# Editing a nanobody against 2-iminobutanoate/2-iminopropanoate deaminase

The target is bacterial 2-iminobutanoate/2-iminopropanoate deaminase: MQFISTENAPRPGGHYSQAVVHRGIVYAAGQLPIVPETGEKCLGTVEEQTERALMNLEAVLEAAGSGRDRVLRVTVYVSDISLWNRVNAVYAEFFGDHRPARTVVPTRDLHYGFFVEIDAVAATNSGTD

The starting nanobody, numbered sequentially from its first residue: DVQLVESGGGLVQAGGSLRLSCAASGFTFSESPMYWGRQAPGKGREWVSGISSSGGNTAYASSVKGRFTISRDNAKNTLYLQMNNLKPEDTALYYCVKTNRKYGTYRLRESDVAYWGQGTQVTVSS

This is the structural model for those sequences.
């Protein structure tokens, strides 16, 4: 069991790791639209927030020996279901031809007033299949 | 009709600074994310940095993070790369890059590239 820590993604703000790797599977923590270098919160448009969250997710996956084309399942938390189409547009471009299993969950307020938070489960690059 | 013209390269001592520019034409610059790539002698092309269409998100390769700053001026259709604390390993031909993506500041896939500029040479002496 490996615990992932990279400075290319936001430092954990609580009692959790950026990801845990076990038996070729990556369990990535939920990513908020925070700039890793500065801790600055990206509170711009939902498109900008979704892009930042996905960039942070990709950094965690890469540190875990994985990548966006190895993602198995994604959960997308949105602060309001009305944001679904705008979040989906960024999400779909990020994954391209890769189509992980997905759930989108409308929540109430996310931490710091963000519109989006994204987690994932992925296979490592060294895994078969 | 897309043109990407880089300038600002040159010879600089290690620890020095340069600012690269890329003049863009033939597309709506303000609606396109933009990127810098580089190619060292005898090596493949490498993604260096990306910036969203608005400039609100930026991304950097780990080898340049903290030393390089990407920026853009959408009124002048110009992309910039400020390079500080230059090292000999930064020696390369630097390219401005455009894709057909709307939202990409992510690590650039070579398959995403639509256009490369001609490049500007940066040489860092030790």
């Amino acid at each position: 069991m490996q615990f992932i820590s990279t400075e290319n993604a936001p430092r954990p703000g609580g009692h959790y790791s950026q990801a845990v790797v076990h038996r070729g599977i990556v369990y990535a923590a939920g990513q908020l639209p925070i700039v890793p270098e500065t801790g600055e919160k990206c509170l711009g448009t939902v498109e900008e927030q979704t892009e930042r969250a996905l960039m942070n997710l990709e950094a965690v996956l890469e540190a875990a020996g994985s990548g966006r084309d190895r993602v198995l399942r994604v959960t997308v938390y949105v602060s309001d279901i009305s944001l679904w189409n705008r979040v989906n547009a960024v999400y779909a471009e990020f994954f391209g031809d890769h189509r992980p299993a997905r759930t989108v969950v409308p929540t109430r307020d996310l931490h710091y007033g963000f519109f989006v938070e994204i987690d994932a489960v992925a296979a490592t690059n060294s895994g078969t299949d | 009709d897309v043109q990407l013209v880089e300038s600002g390269g040159g010879l600089v001592q290690a620890g020095g600074s340069l600012r690269l520019s890329c003049a863009a034409s033939g597309f709506t610059f303000s609606e396109s994310p933009m990127y810098w790539g580089r190619q060292a002698p005898g090596k493949g092309r490498e993604w260096v940095s990306g910036i969203s269409s608005s400039g609100g998100n930026t991304a950097y390769a780990s080898s340049v993070k903290g030393r390089f700053t990407i920026s853009r001026d959408n009124a002048k259709n110009t992309l910039y790369l400020q390079m500080n604390n230059l090292k000999p390993e930064d020696t390369a031909l630097y390219y401005c890059v455009k894709t057909n993506r709307k939202y990409g500041t992510y690590r650039l896939r070579e398959s995403d590239v639509a256009y490369w500029g001609q490049g500007t040479q940066v040489t860092v002496s030790s």

Every structure, contact and binding effect described here is computed; none has been measured.

## Lys102 to Thr and Tyr103 to Arg

The first variant changes two neighbours in the binder's CDR3. In the starting design, the backbone of Lys102 hydrogen-bonds with the target's Glu93. Tyr103 lies against the target's Glu47, Ala89, Val90 and Glu93, and its backbone also bonds with Glu93.

Predicted binding is far weaker, so the start remains the running best. The model gives no reliable placement for either new residue, and the pair cannot be separated here. One likely factor is that Arg103, though its charge could suit the nearby glutamates, gives up an aromatic ring that rests partly on nonpolar Ala89 and Val90.

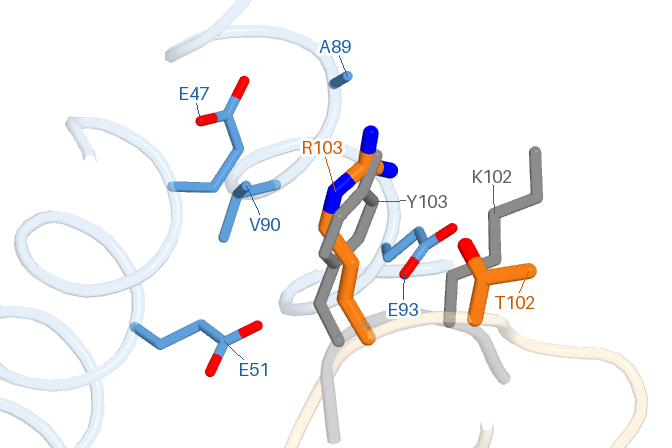
Close-up of Lys102 to Thr and Tyr103 to Arg, with the old side chains in gray, the new ones in orange and the target's Glu47, Glu51, Ala89, Val90 and Glu93 in blue. Here and below, any dashes link polar atoms that lie close in one sampled model; some don't hold up in repeat predictions, and the text doesn't count them.

## Tyr103 to Phe

This edit to the start takes only the hydroxyl from Tyr103 and keeps the ring. The tyrosine packs against the target's Glu47, Ala89, Val90 and Glu93, with a backbone hydrogen bond to Glu93.

The modelled interface is essentially unchanged, and the start stays the running best. Phe103 reproduces every one of those contacts. Elsewhere, the binder's Asn57 now packs on Arg52, and the backbone of Gly104 bonds with Glu51. The hydroxyl had no listed contact of its own, which probably explains why losing it costs so little.

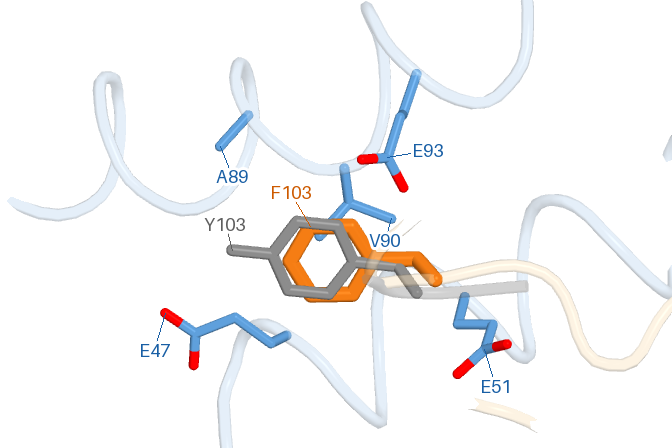
Close-up of Tyr103 to Phe, with the target's Glu47, Glu51, Ala89, Val90 and Glu93.

## Asn57 to Asp

Asn57 sits in CDR2, where its side chain hydrogen-bonds with the backbone of the target's Glu48 and with Glu51. The edit swaps its neutral amide for a carboxylate of nearly the same size.

This change is predicted to impair binding severely, and the start is kept. Asp57 has no dependable modelled position, so its contacts cannot be read. The likeliest reason is charge: a negative side chain is placed beside Glu48 and Glu51, which are negative too.

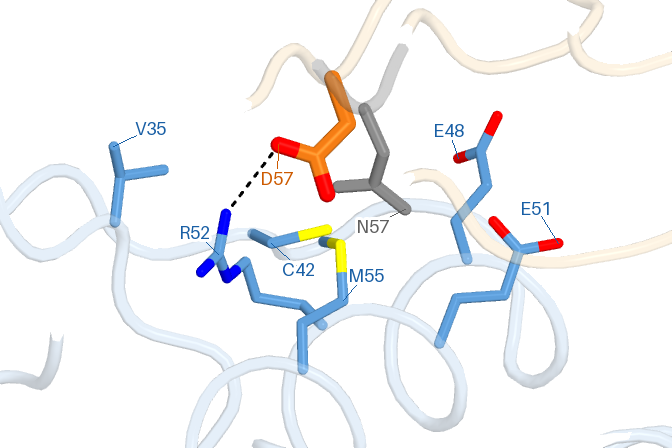
Close-up of Asn57 to Asp, with the target's Val35, Cys42, Glu48, Glu51, Arg52 and Met55.

## Thr58 to Phe

Next to Asn57 in CDR2, Thr58 only grazes the target's Arg52 and Met55 in the start. The edit puts a large aromatic ring there.

Expected affinity is about the same, and the start remains the running best. The backbone of residue 58 now hydrogen-bonds with Arg52, but the ring itself has no listed contact. Meanwhile the binder's Thr105 loses both its backbone and its side-chain hydrogen bonds to Glu51. Those changes may offset each other.

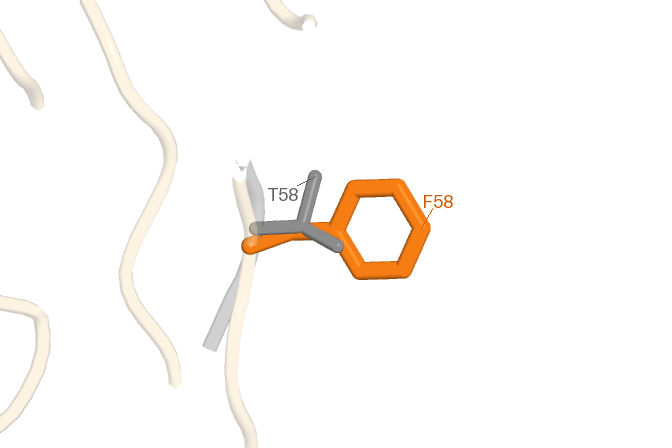
Close-up of Thr58 to Phe, with no target residue close enough to be drawn.

## Tyr103 to Leu

Here the start's Tyr103, which packs on the target's Glu47, Ala89, Val90 and Glu93, becomes leucine: still hydrophobic, but smaller and without a ring.

The modelled interface deteriorates sharply, and the edit is dropped. Leu103 has no trustworthy placement, so there are no new contacts to compare. Since phenylalanine holds its own at this position, the aromatic ring seems to matter more than hydrophobicity alone.

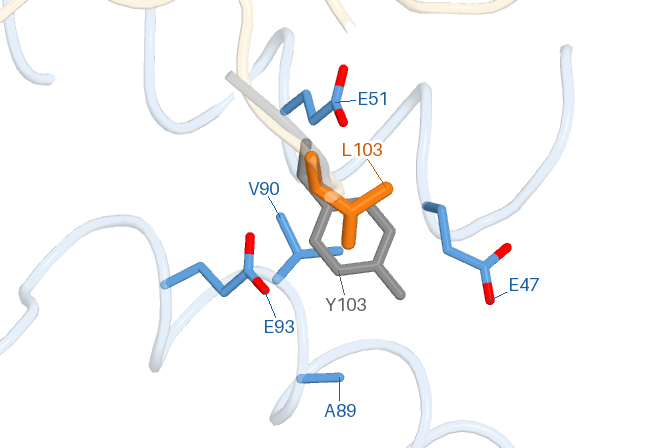
Close-up of Tyr103 to Leu, with the target's Glu47, Glu51, Ala89, Val90 and Glu93.

## Asn57 to His

This variant of the start replaces Asn57, whose side chain bonds with Glu51 and the backbone of Glu48 on the target, with the larger, aromatic histidine.

Predicted binding holds level, with no gain to carry forward. His57 keeps the bond to the backbone of Glu48 and packs against Cys42, Glu48, Glu51, Arg52 and Met55. The backbone of Gly104 gains a bond to Glu51, while Thr105 loses both of its own to that residue. Broader packing may be compensating for the lost hydrogen bonds.

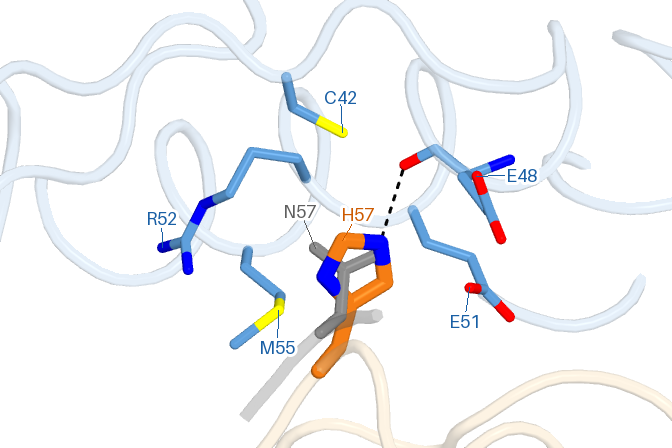
Close-up of Asn57 to His, with the target's Cys42, Glu48, Glu51, Arg52 and Met55.

## Asn57 to Tyr and Tyr103 to Arg

Two loops change at once in this variant of the start. In CDR2, Asn57 gives up its side-chain bonds to Glu51 and the backbone of Glu48. In CDR3, Tyr103 gives up its ring against Glu47, Ala89, Val90 and Glu93.

The pair is expected to reduce affinity greatly, and the start stands. Neither new side chain is placed reliably. Arg103 also featured in the earlier double edit that fared badly, which makes it a suspect, but the effect of Tyr57 is never isolated.

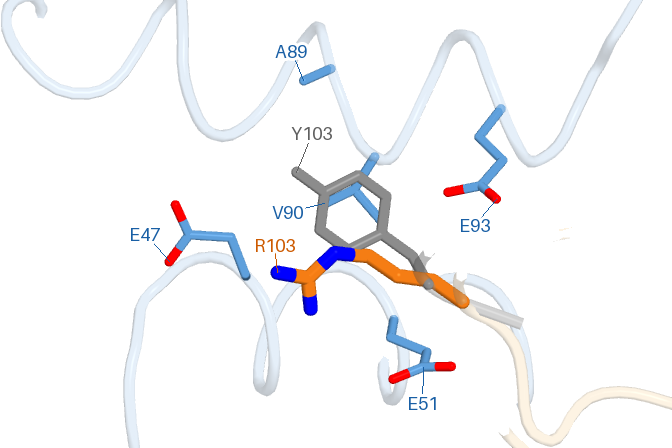
Close-up of Tyr103 to Arg, from the variant that also carries Asn57 to Tyr, with the target's Glu47, Glu51, Ala89, Val90 and Glu93.

## Thr105 to Glu

In the start, Thr105 of CDR3 bonds with the target's Glu51 through both backbone and side chain, and packs on Glu51 and Met55. The edit gives it a longer, negatively charged side chain.

The prediction barely distinguishes this variant from the start, which remains the running best. Glu105 forms a salt bridge with Arg68 but also sits near Glu58, a like charge. Around it, Asn57 packs on Arg52 and the backbone of Gly104 bonds with Glu51, while Tyr106 loses its packing on Phe94 and Arg107 its backbone bond to Arg68. Attraction and repulsion plausibly cancel.

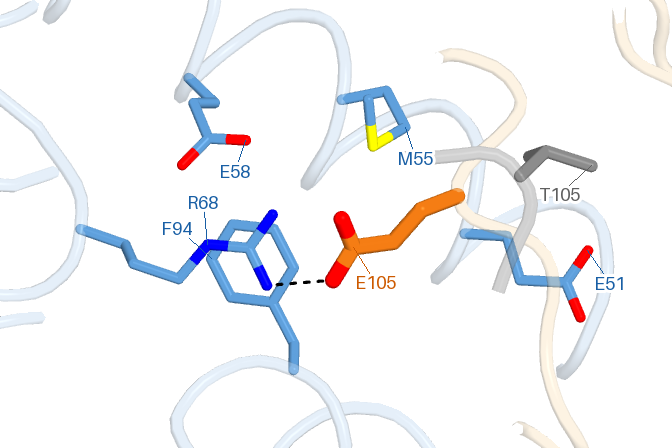
Close-up of Thr105 to Glu, with the target's Glu51, Met55, Glu58, Arg68 and Phe94.

## Asn57 to His and Tyr103 to Lys

This variant of the start joins histidine at 57 with lysine at 103. The residues replaced are the Asn57 that bonds with Glu51 and the backbone of Glu48, and the Tyr103 that packs on Glu47, Ala89, Val90 and Glu93.

Predicted binding is much weaker, and neither edit is kept. Both new residues lack a reliable modelled position. Because His57 alone left the prediction level, Lys103 is the likelier source of the harm, perhaps because its flexible chain cannot replace the ring.

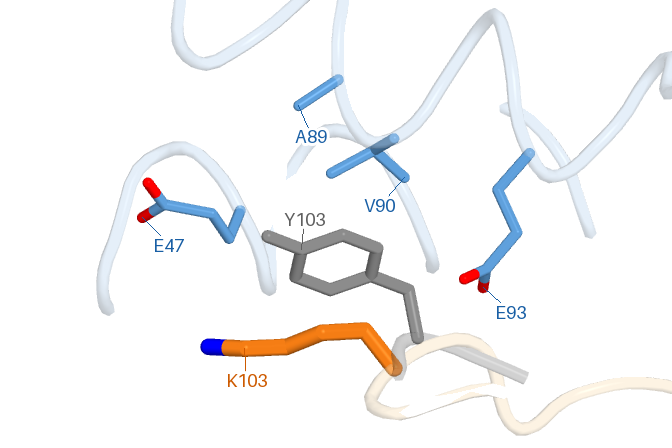
Close-up of Tyr103 to Lys, with the variant laid onto the earlier design's pose and the target's Glu47, Ala89, Val90 and Glu93 shown.

## Asn57 to Leu

The start's Asn57, with its side-chain bonds to Glu51 and the backbone of Glu48, becomes a leucine that cannot form side-chain hydrogen bonds at all.

The outcome is again a near tie, and the start is retained. Leu57 packs on Glu48 and Glu51. The backbone of Gly104 gains a bond to Glu51, and that of Arg107 loses one to Arg68. The polar bonds at 57 therefore look replaceable, possibly by packing from a neutral side chain.

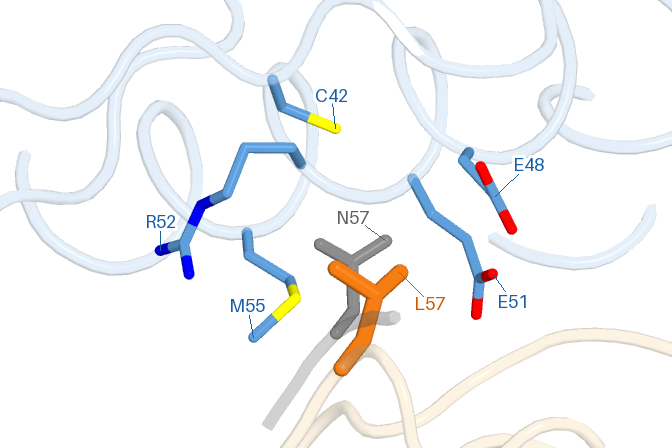
Close-up of Asn57 to Leu, with the target's Cys42, Glu48, Glu51, Arg52 and Met55.

## Tyr106 to Trp and Ala114 to Asp

Both edits fall in CDR3 of the start. Tyr106 packs on the target's Glu51, Met55 and Phe94, and tryptophan would enlarge that aromatic surface. Ala114 has no steady contact with the target.

The modelled interface improves clearly, and both edits are carried forward in a new running best. Trp106 reaches Glu51, Met55, Arg68, Val90, Glu93 and Phe94, while Asp114 still touches nothing steadily. The side chain of Arg109 now bonds with the backbones of Glu93 and Phe94, and the backbone of Gly104 bonds with Glu51 as that of Thr105 lets go. The larger ring offers a plausible reason, but Asp114 was never tested alone, so the credit stays shared.

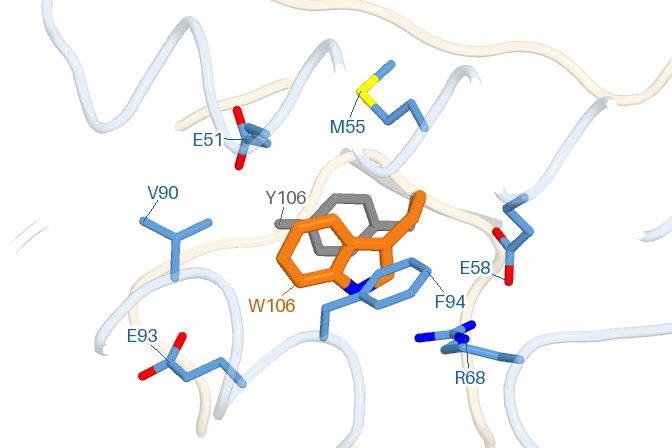
Close-up of Tyr106 to Trp, with the target's Glu51, Met55, Glu58, Arg68, Val90, Glu93 and Phe94.

## Thr58 to Lys and Tyr103 to Lys

On the new running best, two lysines go in together. Thr58 has a backbone bond to the target's Arg52, and Tyr103 still packs on Glu47, Ala89, Val90 and Glu93.

The pair is predicted to impair binding, and the running best is unchanged. Lys58 is left with a marginal touch on Met55. Lys103 makes a salt bridge with Glu51, packs on Val90 and keeps its backbone bond to Glu93. Arg109 gains contacts with Arg68, Asp69 and the backbone of Phe95, but loses its bond to the backbone of Glu93, and Asn57 loses its bond to that of Glu48. The new salt bridge apparently does not repay the losses, though the two lysines cannot be judged apart.

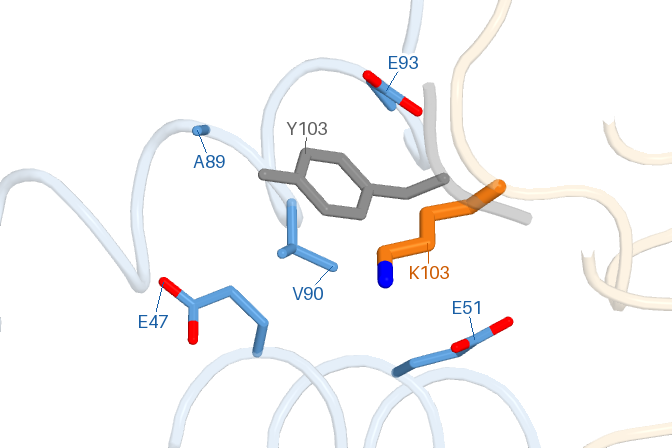
Close-up of Tyr103 to Lys, from the variant that also carries Thr58 to Lys, with the target's Glu47, Glu51, Ala89, Val90 and Glu93.

## Trp106 to Lys

This edit to the running best replaces Trp106, which packs on the target's Glu51, Met55, Arg68, Val90, Glu93 and Phe94, with a slim, positively charged chain. Asp114 stays in place.

The variant is expected to reduce affinity, so the tryptophan is kept. Lys106 makes only slight contact with Met55, Glu58 and Glu62. Thr105 also loses its packing on Met55, Arg107 its backbone bond to Arg68, and Arg109 its bond to the backbone of Glu93. Nearby acids do not seem to make up for the lost aromatic surface.

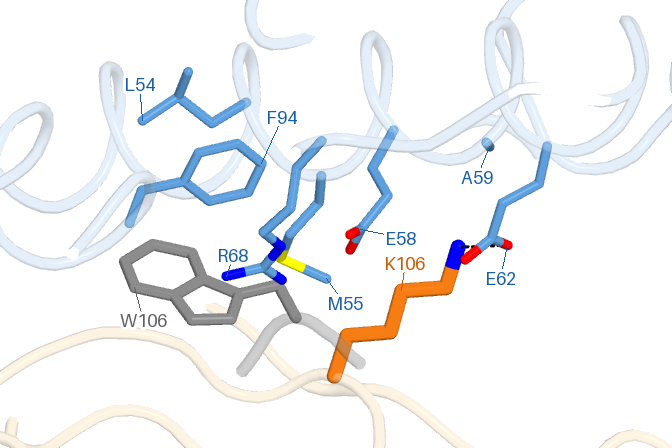
Close-up of Trp106 to Lys, with the target's Leu54, Met55, Glu58, Ala59, Glu62, Arg68 and Phe94.

## Tyr103 to Phe, alongside Trp106

The loss of the Tyr103 hydroxyl is now tried in the running best, where the ring still packs on the target's Glu47, Ala89, Val90 and Glu93.

Predicted binding is much the same, and Tyr103 stays. Phe103 repeats the packing and the backbone bond to Glu93, with no other contact change. As before, the ring appears to do the work without help from the hydroxyl.

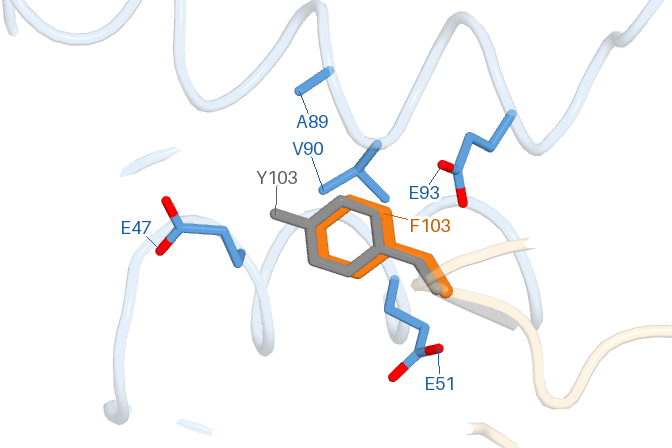
Close-up of Tyr103 to Phe in the Trp106 design, with the target's Glu47, Glu51, Ala89, Val90 and Glu93.

## Gly104 to Ala

Gly104 lies in CDR3 between Tyr103 and Thr105, and in the running best its backbone bonds with the target's Glu51. The edit adds a single methyl group.

Predicted binding is clearly stronger, and Ala104 joins Trp106 and Asp114 in the running best. The backbone bond stays, and the methyl packs on Glu51. The side chain of Lys65 gains a bond to the backbone of Glu7. That of Arg101 gains one to the backbone of Glu93, despite lying near the like-charged Arg68. In exchange, Tyr103 no longer packs on Glu47 or Ala89, nor Thr105 on Met55. The small added contact may help, but the contacts do not show which change matters most.

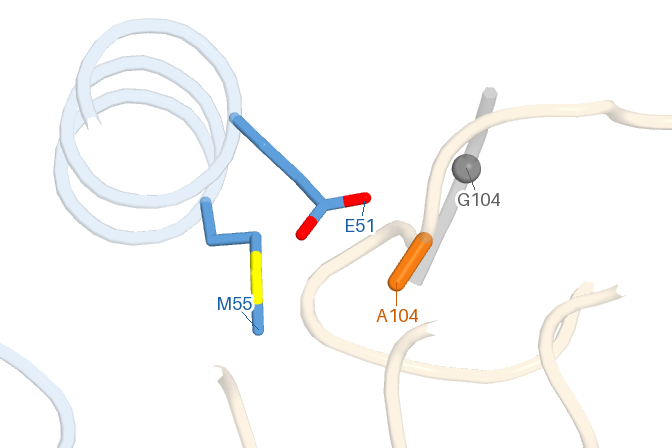
Close-up of Gly104 to Ala, with the target's Glu51 and Met55.

## The final design

The overall best carries Gly104 to Ala, Tyr106 to Trp and Ala114 to Asp: DVQLVESGGGLVQAGGSLRLSCAASGFTFSESPMYWGRQAPGKGREWVSGISSSGGNTAYASSVKGRFTISRDNAKNTLYLQMNNLKPEDTALYYCVKTNRKYATWRLRESDVDYWGQGTQVTVSS

Its predicted binding is far stronger than the start's, though confidence in the modelled interface is only moderate. Trp106 is now placed against the target's Asn8, Met55, Glu58, Ala59 and Glu62, with a hydrogen bond to Glu62, so its exact resting place is less certain than its value.

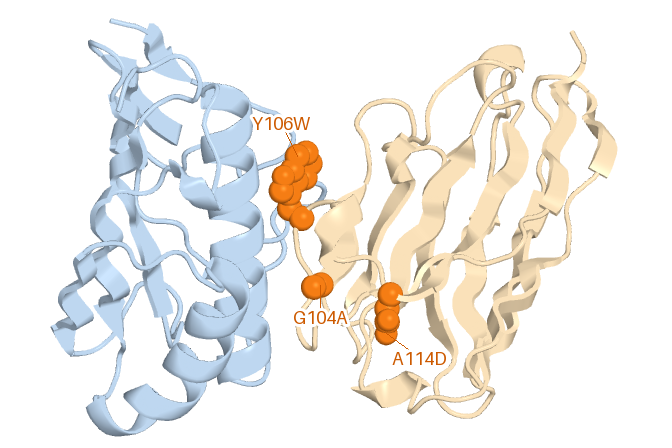
The whole final complex, with the target in pale blue, the binder in pale orange and the side chains that differ from the start as orange spheres.

## What this target wants from a binder

The predictions favor a CDR3 that presents aromatic rings to a surface where nonpolar residues are mixed with many acids. Position 103 wants a ring: tyrosine and phenylalanine are interchangeable, leucine fails alone, and arginine and lysine appear only in double edits that do worse. Position 106 favors tryptophan over lysine. Its advantage over tyrosine is likely but unproven, because Asp114 arrived with it.

At 104, alanine is favored over glycine, and nothing larger has been tried. Position 57 accepts asparagine, histidine or leucine, but a negative charge beside Glu48 and Glu51 is best avoided. Positions 58 and 105 look tolerant, since phenylalanine at 58 and glutamate at 105 change little.

Positive charge does have a place around the edge. In the final model, Lys65 pairs with Glu37, Arg107 with Glu62, and Arg109 with Glu58, Glu62 and Asp69. None of these three was varied, so their importance is inferred from contacts alone. The predictions favor keeping them there, and not trading the central rings for more charge.